The starting design is a 69-residue helical minibinder that lays its first and third helices against the target, a DUF3781 domain-containing protein from Prevotella (possibly a single domain of it).

Target: MIIEKLCYTELVYDRINRKLGLHLSPHEIESFVSEIIESTDDAHIQKRGKNYYVTNDAAHVRIRVNSFKYGVITVDII

Starting design: SVQEEIQETFRRAFQLLSAGPPGAEEEAQRMKRRFLERNAGELSDFEREVFASYMNFLIAAYRRRRARQ

This is the structural model for those sequences.
Amino acid sequence: MIIEKLCYTELVYDRINRKLGLHLSPHEIESFVSEIIESTDDAHIQKRGKNYYVTNDAAHVRIRVNSFKYGVITVDII
Amino acid sequence: SVQEEIQETFRRAFQLLSAGPPGAEEEAQRMKRRFLERNAGELSDFEREVFASYMNFLIAAYRRRRARQ
Repeated sequence: MIIEKLCYTELVYDRINRKLGLHLSPHEIESFVSEIIESTDDAHIQKRGKNYYVTNDAAHVRIRVNSFKYGVITVDII
Repeated sequence: SVQEEIQETFRRAFQLLSAGPPGAEEEAQRMKRRFLERNAGELSDFEREVFASYMNFLIAAYRRRRARQ
């Protein structure tokens, strides 16, 4: 599963907090992102070009993950 | 500010539900209601919807974890 392979750069934690308007620790961010992906139906996980787009309307969030290295690139409020 | 209160409320709820003491879900629901009541006049409809969605997601995730145990 994508969750088992996710990786994070140090800069992405600040980006995620900023994009979501939150103030979570790195560990809390990783838990939150994993829970979003785990709760997202496969039909709402799409590979487009180099990236997976995980769209979770219930959480008002879309997560972009690099498909080669599984690096979390960003999140967006939708 | 309201934005700081959003951040603090969500973080506290996240920590509470991660630890999962007895009554954690009821307390998280109470935190959500209090925040929305206290700040009803200071948030746009979209901001309230996003906050409620974040809190509801945490609570739902907690329920799923408990169901797997």

From binder helix 1, Gln7, Phe10, Phe14 and Gln15 cover the target's Leu22–Leu24 loop and the helix bearing Glu28, Ser31 and Phe32. Binder helix 3 runs from the target's His60 and Ile77 to its Glu35, with the binder's Phe57 lying between. All structures and effects described here come from computation, and none has been measured. Each mutant is compared with the incumbent, the best design up to that point.

## Q7T

The binder's Gln7 rests against the target's Leu22 and His23. With threonine there, the mutant is a poorer predicted binder. Thr7 keeps both neighbours and adds a hydrogen bond to His23, so the contacts do not explain the decline. One possible cost is that β-branched residues suit helices less well than glutamine does.

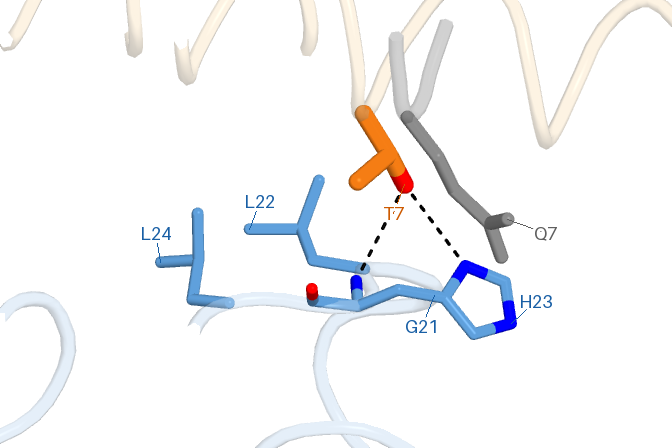
Q7T beside target residues Gly21 to Leu24, with the old side chain in gray, the new one in orange and the target's residues in blue. Only one of the repeated predictions is pictured each time, with dashes for its possible hydrogen bonds; the discussion ignores those that don't recur across predictions.

## A61E

Ala61, in binder helix 3, sets its methyl group against the target's Glu35. Glutamate is expected to hurt badly, and the complex can no longer be modelled with confidence. A longer side chain probably crowds this close approach, and it also brings one negative charge up to another.

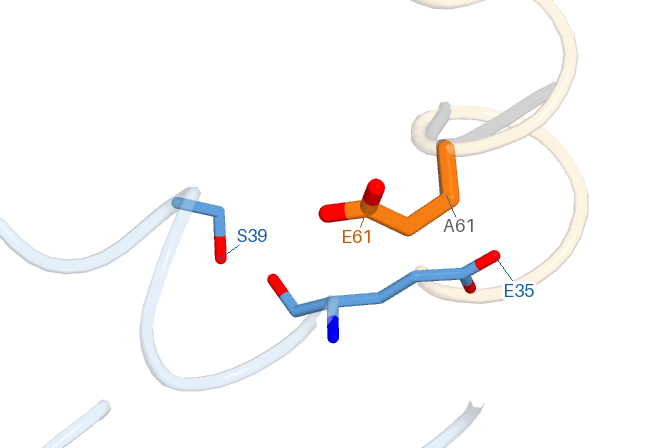
A61E overlaid on the incumbent's pose, with target Glu35 and Ser39.

## F10W

The binder's Phe10 nestles among the target's Leu22, Leu24 and Phe32. The modelled interaction gets much weaker with tryptophan, and no reliable binding arrangement emerges. The patch is nonpolar and should welcome an aromatic ring, but the indole may be too broad for it.

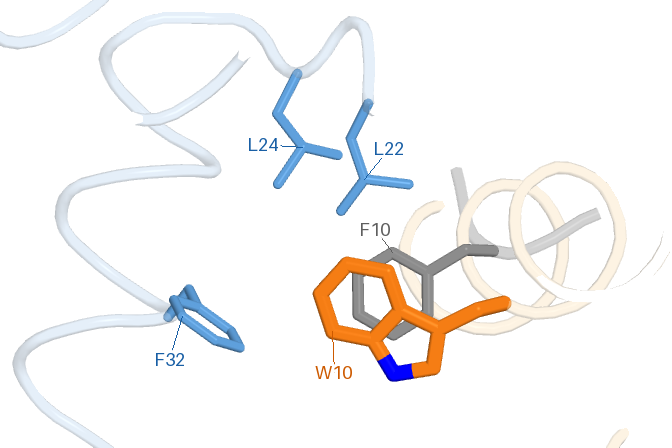
R11E and its neighbours aside, F10W is shown with target Leu22, Leu24 and Phe32.

## R11E

Arg11 of the binder only grazes the target's His23, Leu24 and Glu28. Reversing its charge gives a far poorer predicted binder, whose placement is uncertain. Electrostatic forces need no tight contact, and a glutamate here probably repels Glu28 where arginine attracts it.

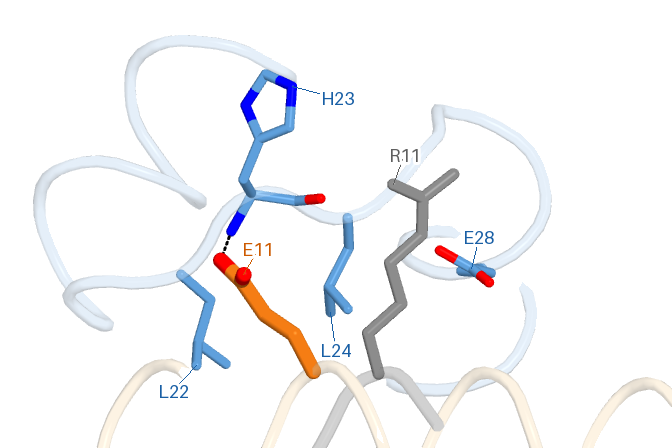
R11E with target Leu22, His23, Leu24 and Glu28.

## F57Q

The binder's Phe57 sits against the target's Phe32, Glu35, Ile36 and Ala59. Glutamine weakens the modelled interaction sharply and leaves the docking in doubt. A polar amide is presumably a poor substitute for a ring in this largely hydrophobic site.

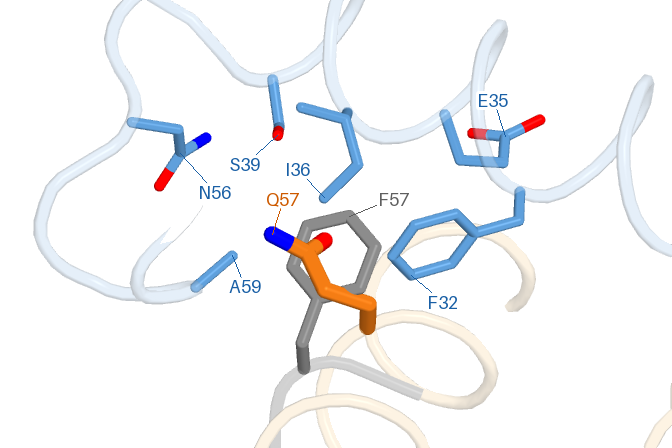
F57Q with target Phe32, Glu35, Ile36, Ser39, Asn56 and Ala59.

## F57W

Tryptophan takes the place of the same binder ring, between the target's Phe32, Ile36 and Ala59. This mutant is a much poorer predicted binder, with no dependable model of the complex. Aromatic character is evidently not enough, and the larger ring system may not fit.

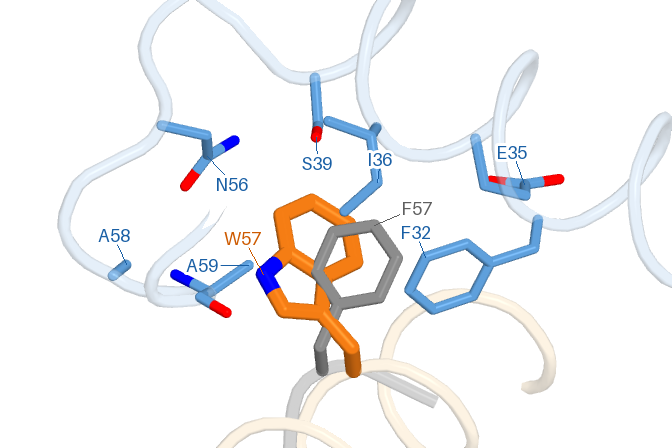
F57W among target Phe32, Glu35, Ile36, Ser39, Asn56, Ala58 and Ala59.

## F57Y

Tyrosine keeps the Phe57 ring that meets the target's Phe32 and Ile36, adding only a hydroxyl. The substitution is expected to do great harm, and the binder finds no settled position. The hydroxyl may clash at the ring's tip or become buried without a hydrogen-bond partner.

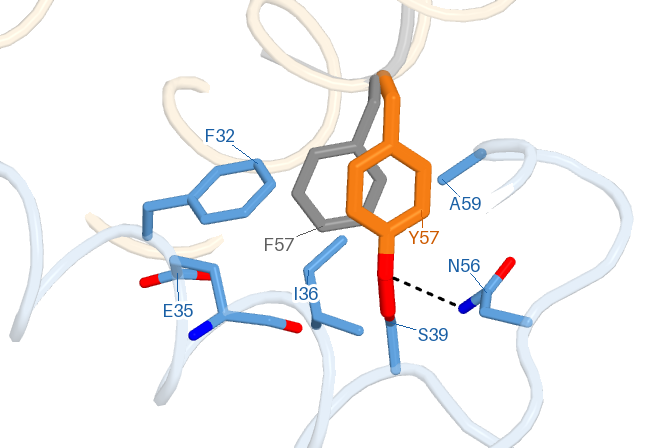
F57Y with target Phe32, Glu35, Ile36, Ser39, Asn56 and Ala59.

## F57M

Methionine offers a flexible nonpolar chain where the binder's Phe57 touches the target's Phe32, Ile36 and Ala59. Predicted binding falls steeply, and the resulting complex is unreliable. Hydrophobicity alone does not seem to replace a flat, rigid ring.

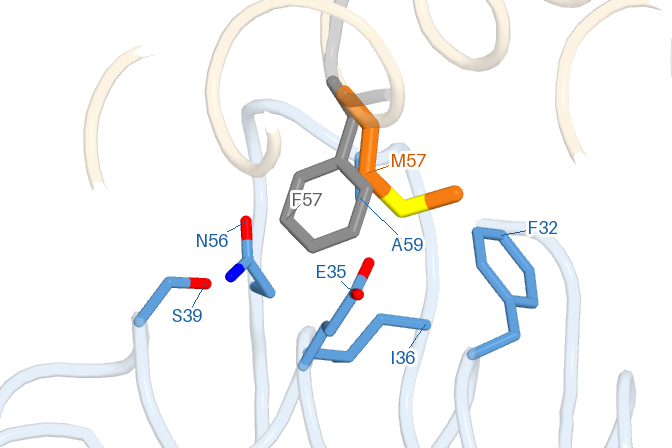
F57M overlaid on the incumbent's pose, near target Phe32, Glu35, Ile36 and Ala59.

## E49Q

The binder's Glu49 leans on the target's His60 and hydrogen-bonds to it. With glutamine, the modelled interaction becomes far weaker and its geometry uncertain. The two side chains are nearly the same size, which suggests that the carboxylate matters, perhaps as a stronger acceptor for the histidine.

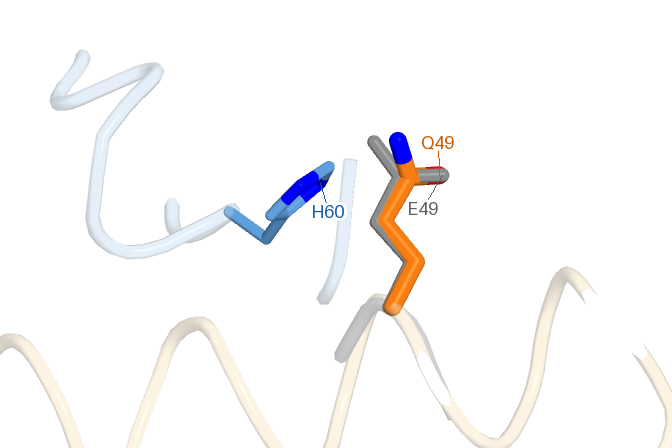
E49Q overlaid on the incumbent's pose, with target His60.

## F57R

Arginine brings length and charge to the site where the binder's Phe57 meets the target's Phe32, Glu35, Ile36 and Ala59. It is expected to hurt severely, and no trustworthy pose results. Burying the charge probably costs more than nearby Glu35 can repay. Taken together, the substitutions here point to a site fitted closely to phenylalanine.

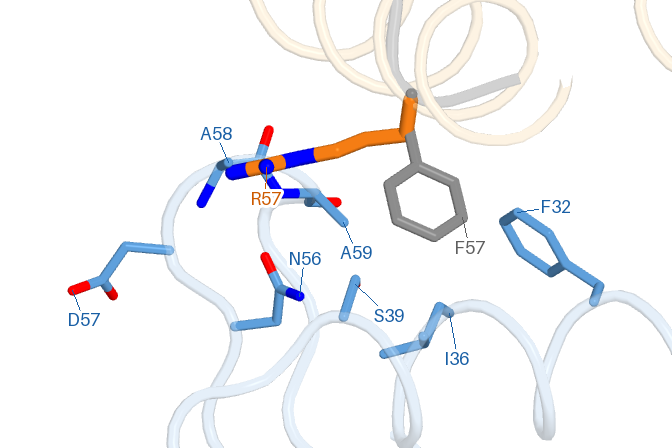
F57R overlaid on the incumbent's pose, near target Phe32, Ile36 and Asn56 to Ala59.

## S18K

Ser18, in binder helix 1, has no lasting contact with the target. The lysine mutant is a better predicted binder and becomes the incumbent. Lys18 forms no persistent contact in this model either, so the cause is unclear. Lysine may stabilize the helix, or be drawn from a distance toward acidic target residues such as Glu28.

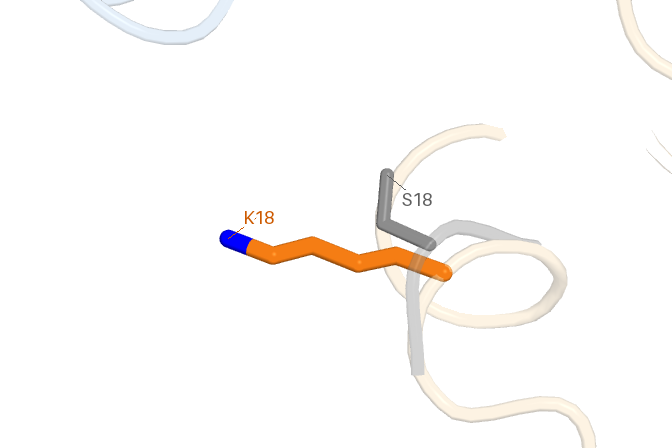
S18K, with no target residue close enough to be drawn.

## Q7R

In the S18K incumbent, arginine replaces the Gln7 that lies along the target's Leu22 and His23. The modelled interaction gets much weaker, and the binder cannot be placed with confidence. Since both a shorter and a longer side chain do worse, glutamine's reach and neutral amide may be a particular match for this loop.

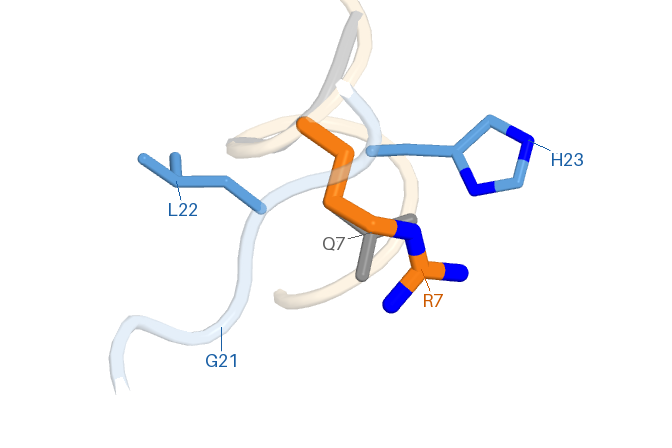
Q7R overlaid on the incumbent's pose, with target Gly21, Leu22 and His23.

## Y54R

The binder's Tyr54 touches the target's Leu22 and hydrogen-bonds to the backbone of Leu20. Arginine makes a far better predicted binder, and S18K+Y54R is the new incumbent. Arg54 retains the Leu20 bond, adds bonds to the backbone of Ala59 and His60, and rests against Ala59. The Leu22 contact goes, as do the binder's Ser53 contacts with His60. The likely advantage is that a guanidinium group can donate to several backbone carbonyls at once, bridging separate stretches of the target as a lone hydroxyl cannot.

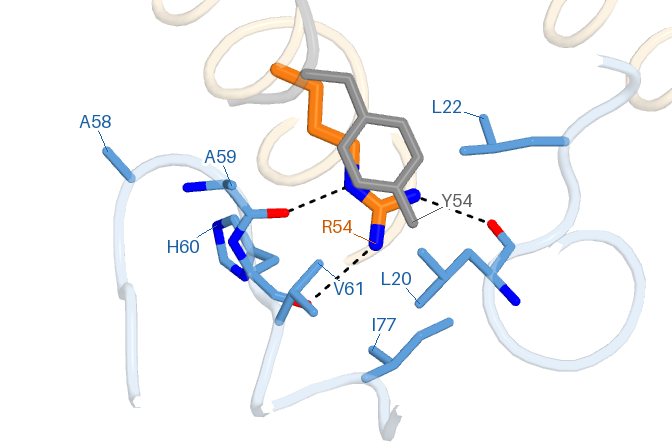
Y54R with target Leu20, Leu22, Ala58 to Val61 and Ile77.

## A61R

The binder's Ala61, still against the target's Glu35, now becomes arginine. Predicted binding drops a long way. Arg61 keeps the Glu35 contact and forms a salt bridge to Glu38, but the binder's Arg54 loses its contact with Ala59 and its bond to the His60 backbone. Long side chains of either charge fare badly here, which suggests that bulk shifts helix 3 away from its best seating.

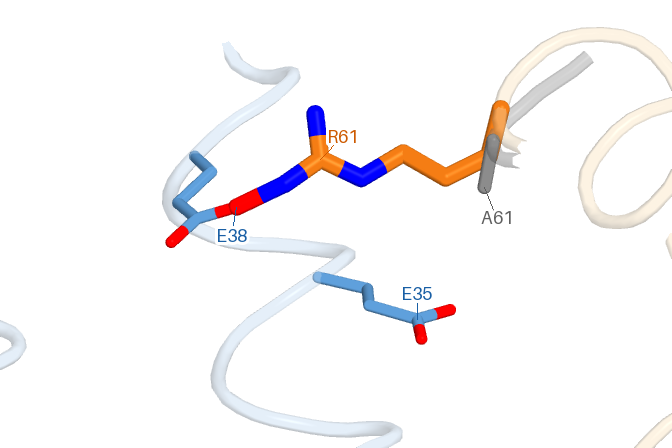
A61R with target Glu35 and Glu38.

## I6R

Ile6, in binder helix 1, does not touch the target consistently. Arginine is expected to help, and I6R+S18K+Y54R takes over as incumbent. Arg6 hydrogen-bonds to the backbone of the target's Gly21. The binder's Gln7 also gains a bond to that backbone, and its Ser53 gains one to the backbone of Ala58. The long side chain appears to reach a loop that isoleucine cannot, perhaps settling the wider interface as well.

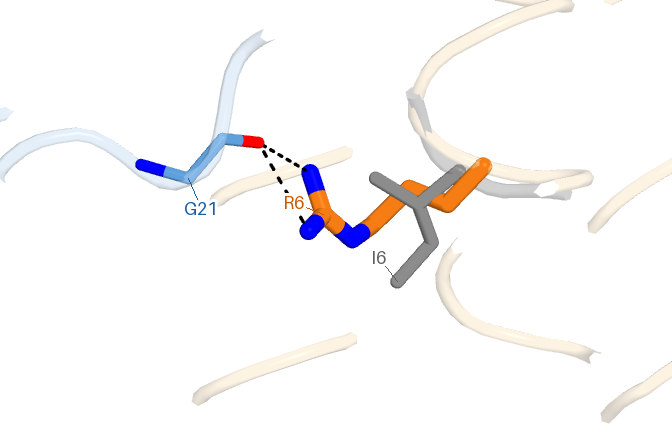
I6R with target Gly21.

## R64I

In the incumbent, the binder's Arg64 forms a salt bridge with the target's Glu35. Isoleucine weakens the modelled interaction greatly and leaves no convincing complex. It cannot pair with the carboxylate, and the binder's neighbouring Arg65 apparently does not suffice alone.

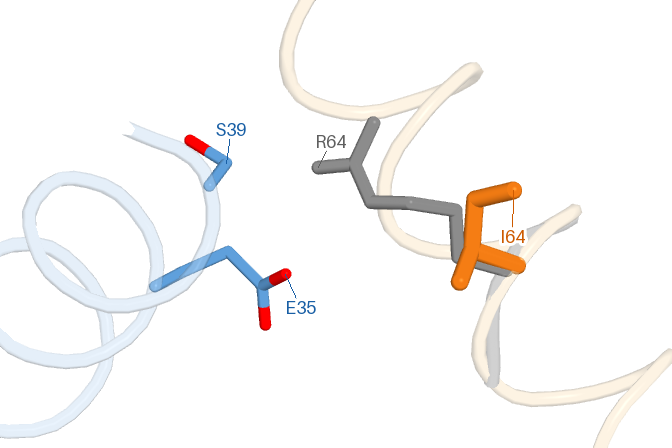
R64I overlaid on the incumbent's pose, with target Glu35 and Ser39.

## The resulting design

The best design overall is I6R+S18K+Y54R, a far better predicted binder than the start, with a confidently modelled interface.

Final design: SVQEERQETFRRAFQLLKAGPPGAEEEAQRMKRRFLERNAGELSDFEREVFASRMNFLIAAYRRRRARQ

In this model the binder's Lys18 hydrogen-bonds to the target's Ser31, and its Arg11 forms a salt bridge with Glu28.

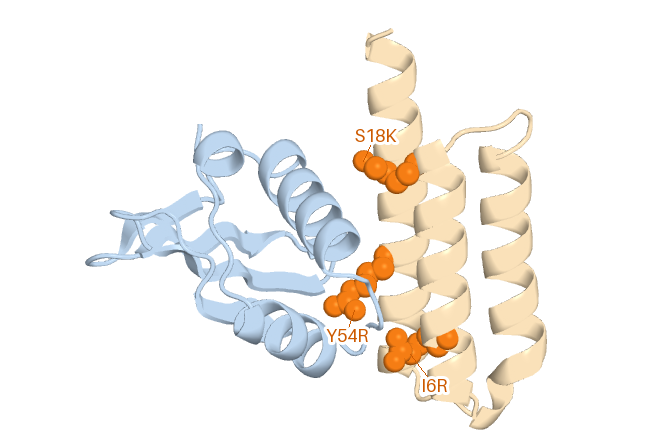
The whole final complex, with the target in pale blue, the binder in pale orange and the side chains that differ from the start as orange spheres.

The predictions favor a closely fitted nonpolar centre, with phenylalanine at binder positions 10 and 57 on the target's patch of Leu22, Leu24, Phe32, Ile36 and Ala59. Around it they favor arginine at 54 and 6 to engage the target's backbone, arginine at 11 and 64 facing Glu28 and Glu35, and lysine at 18. Glutamine is preferred at binder position 7 beside the target's loop, glutamate at 49 for His60, and a small alanine at 61.

They weigh against enlarging either phenylalanine, making position 57 polar or flexible, adding bulk at 61, and removing the charges at 11, 49 or 64 in the ways tried. A new hydrogen bond or salt bridge is not sufficient in itself, as Thr7 and Arg61 show; it must suit the fit of the rest of the interface.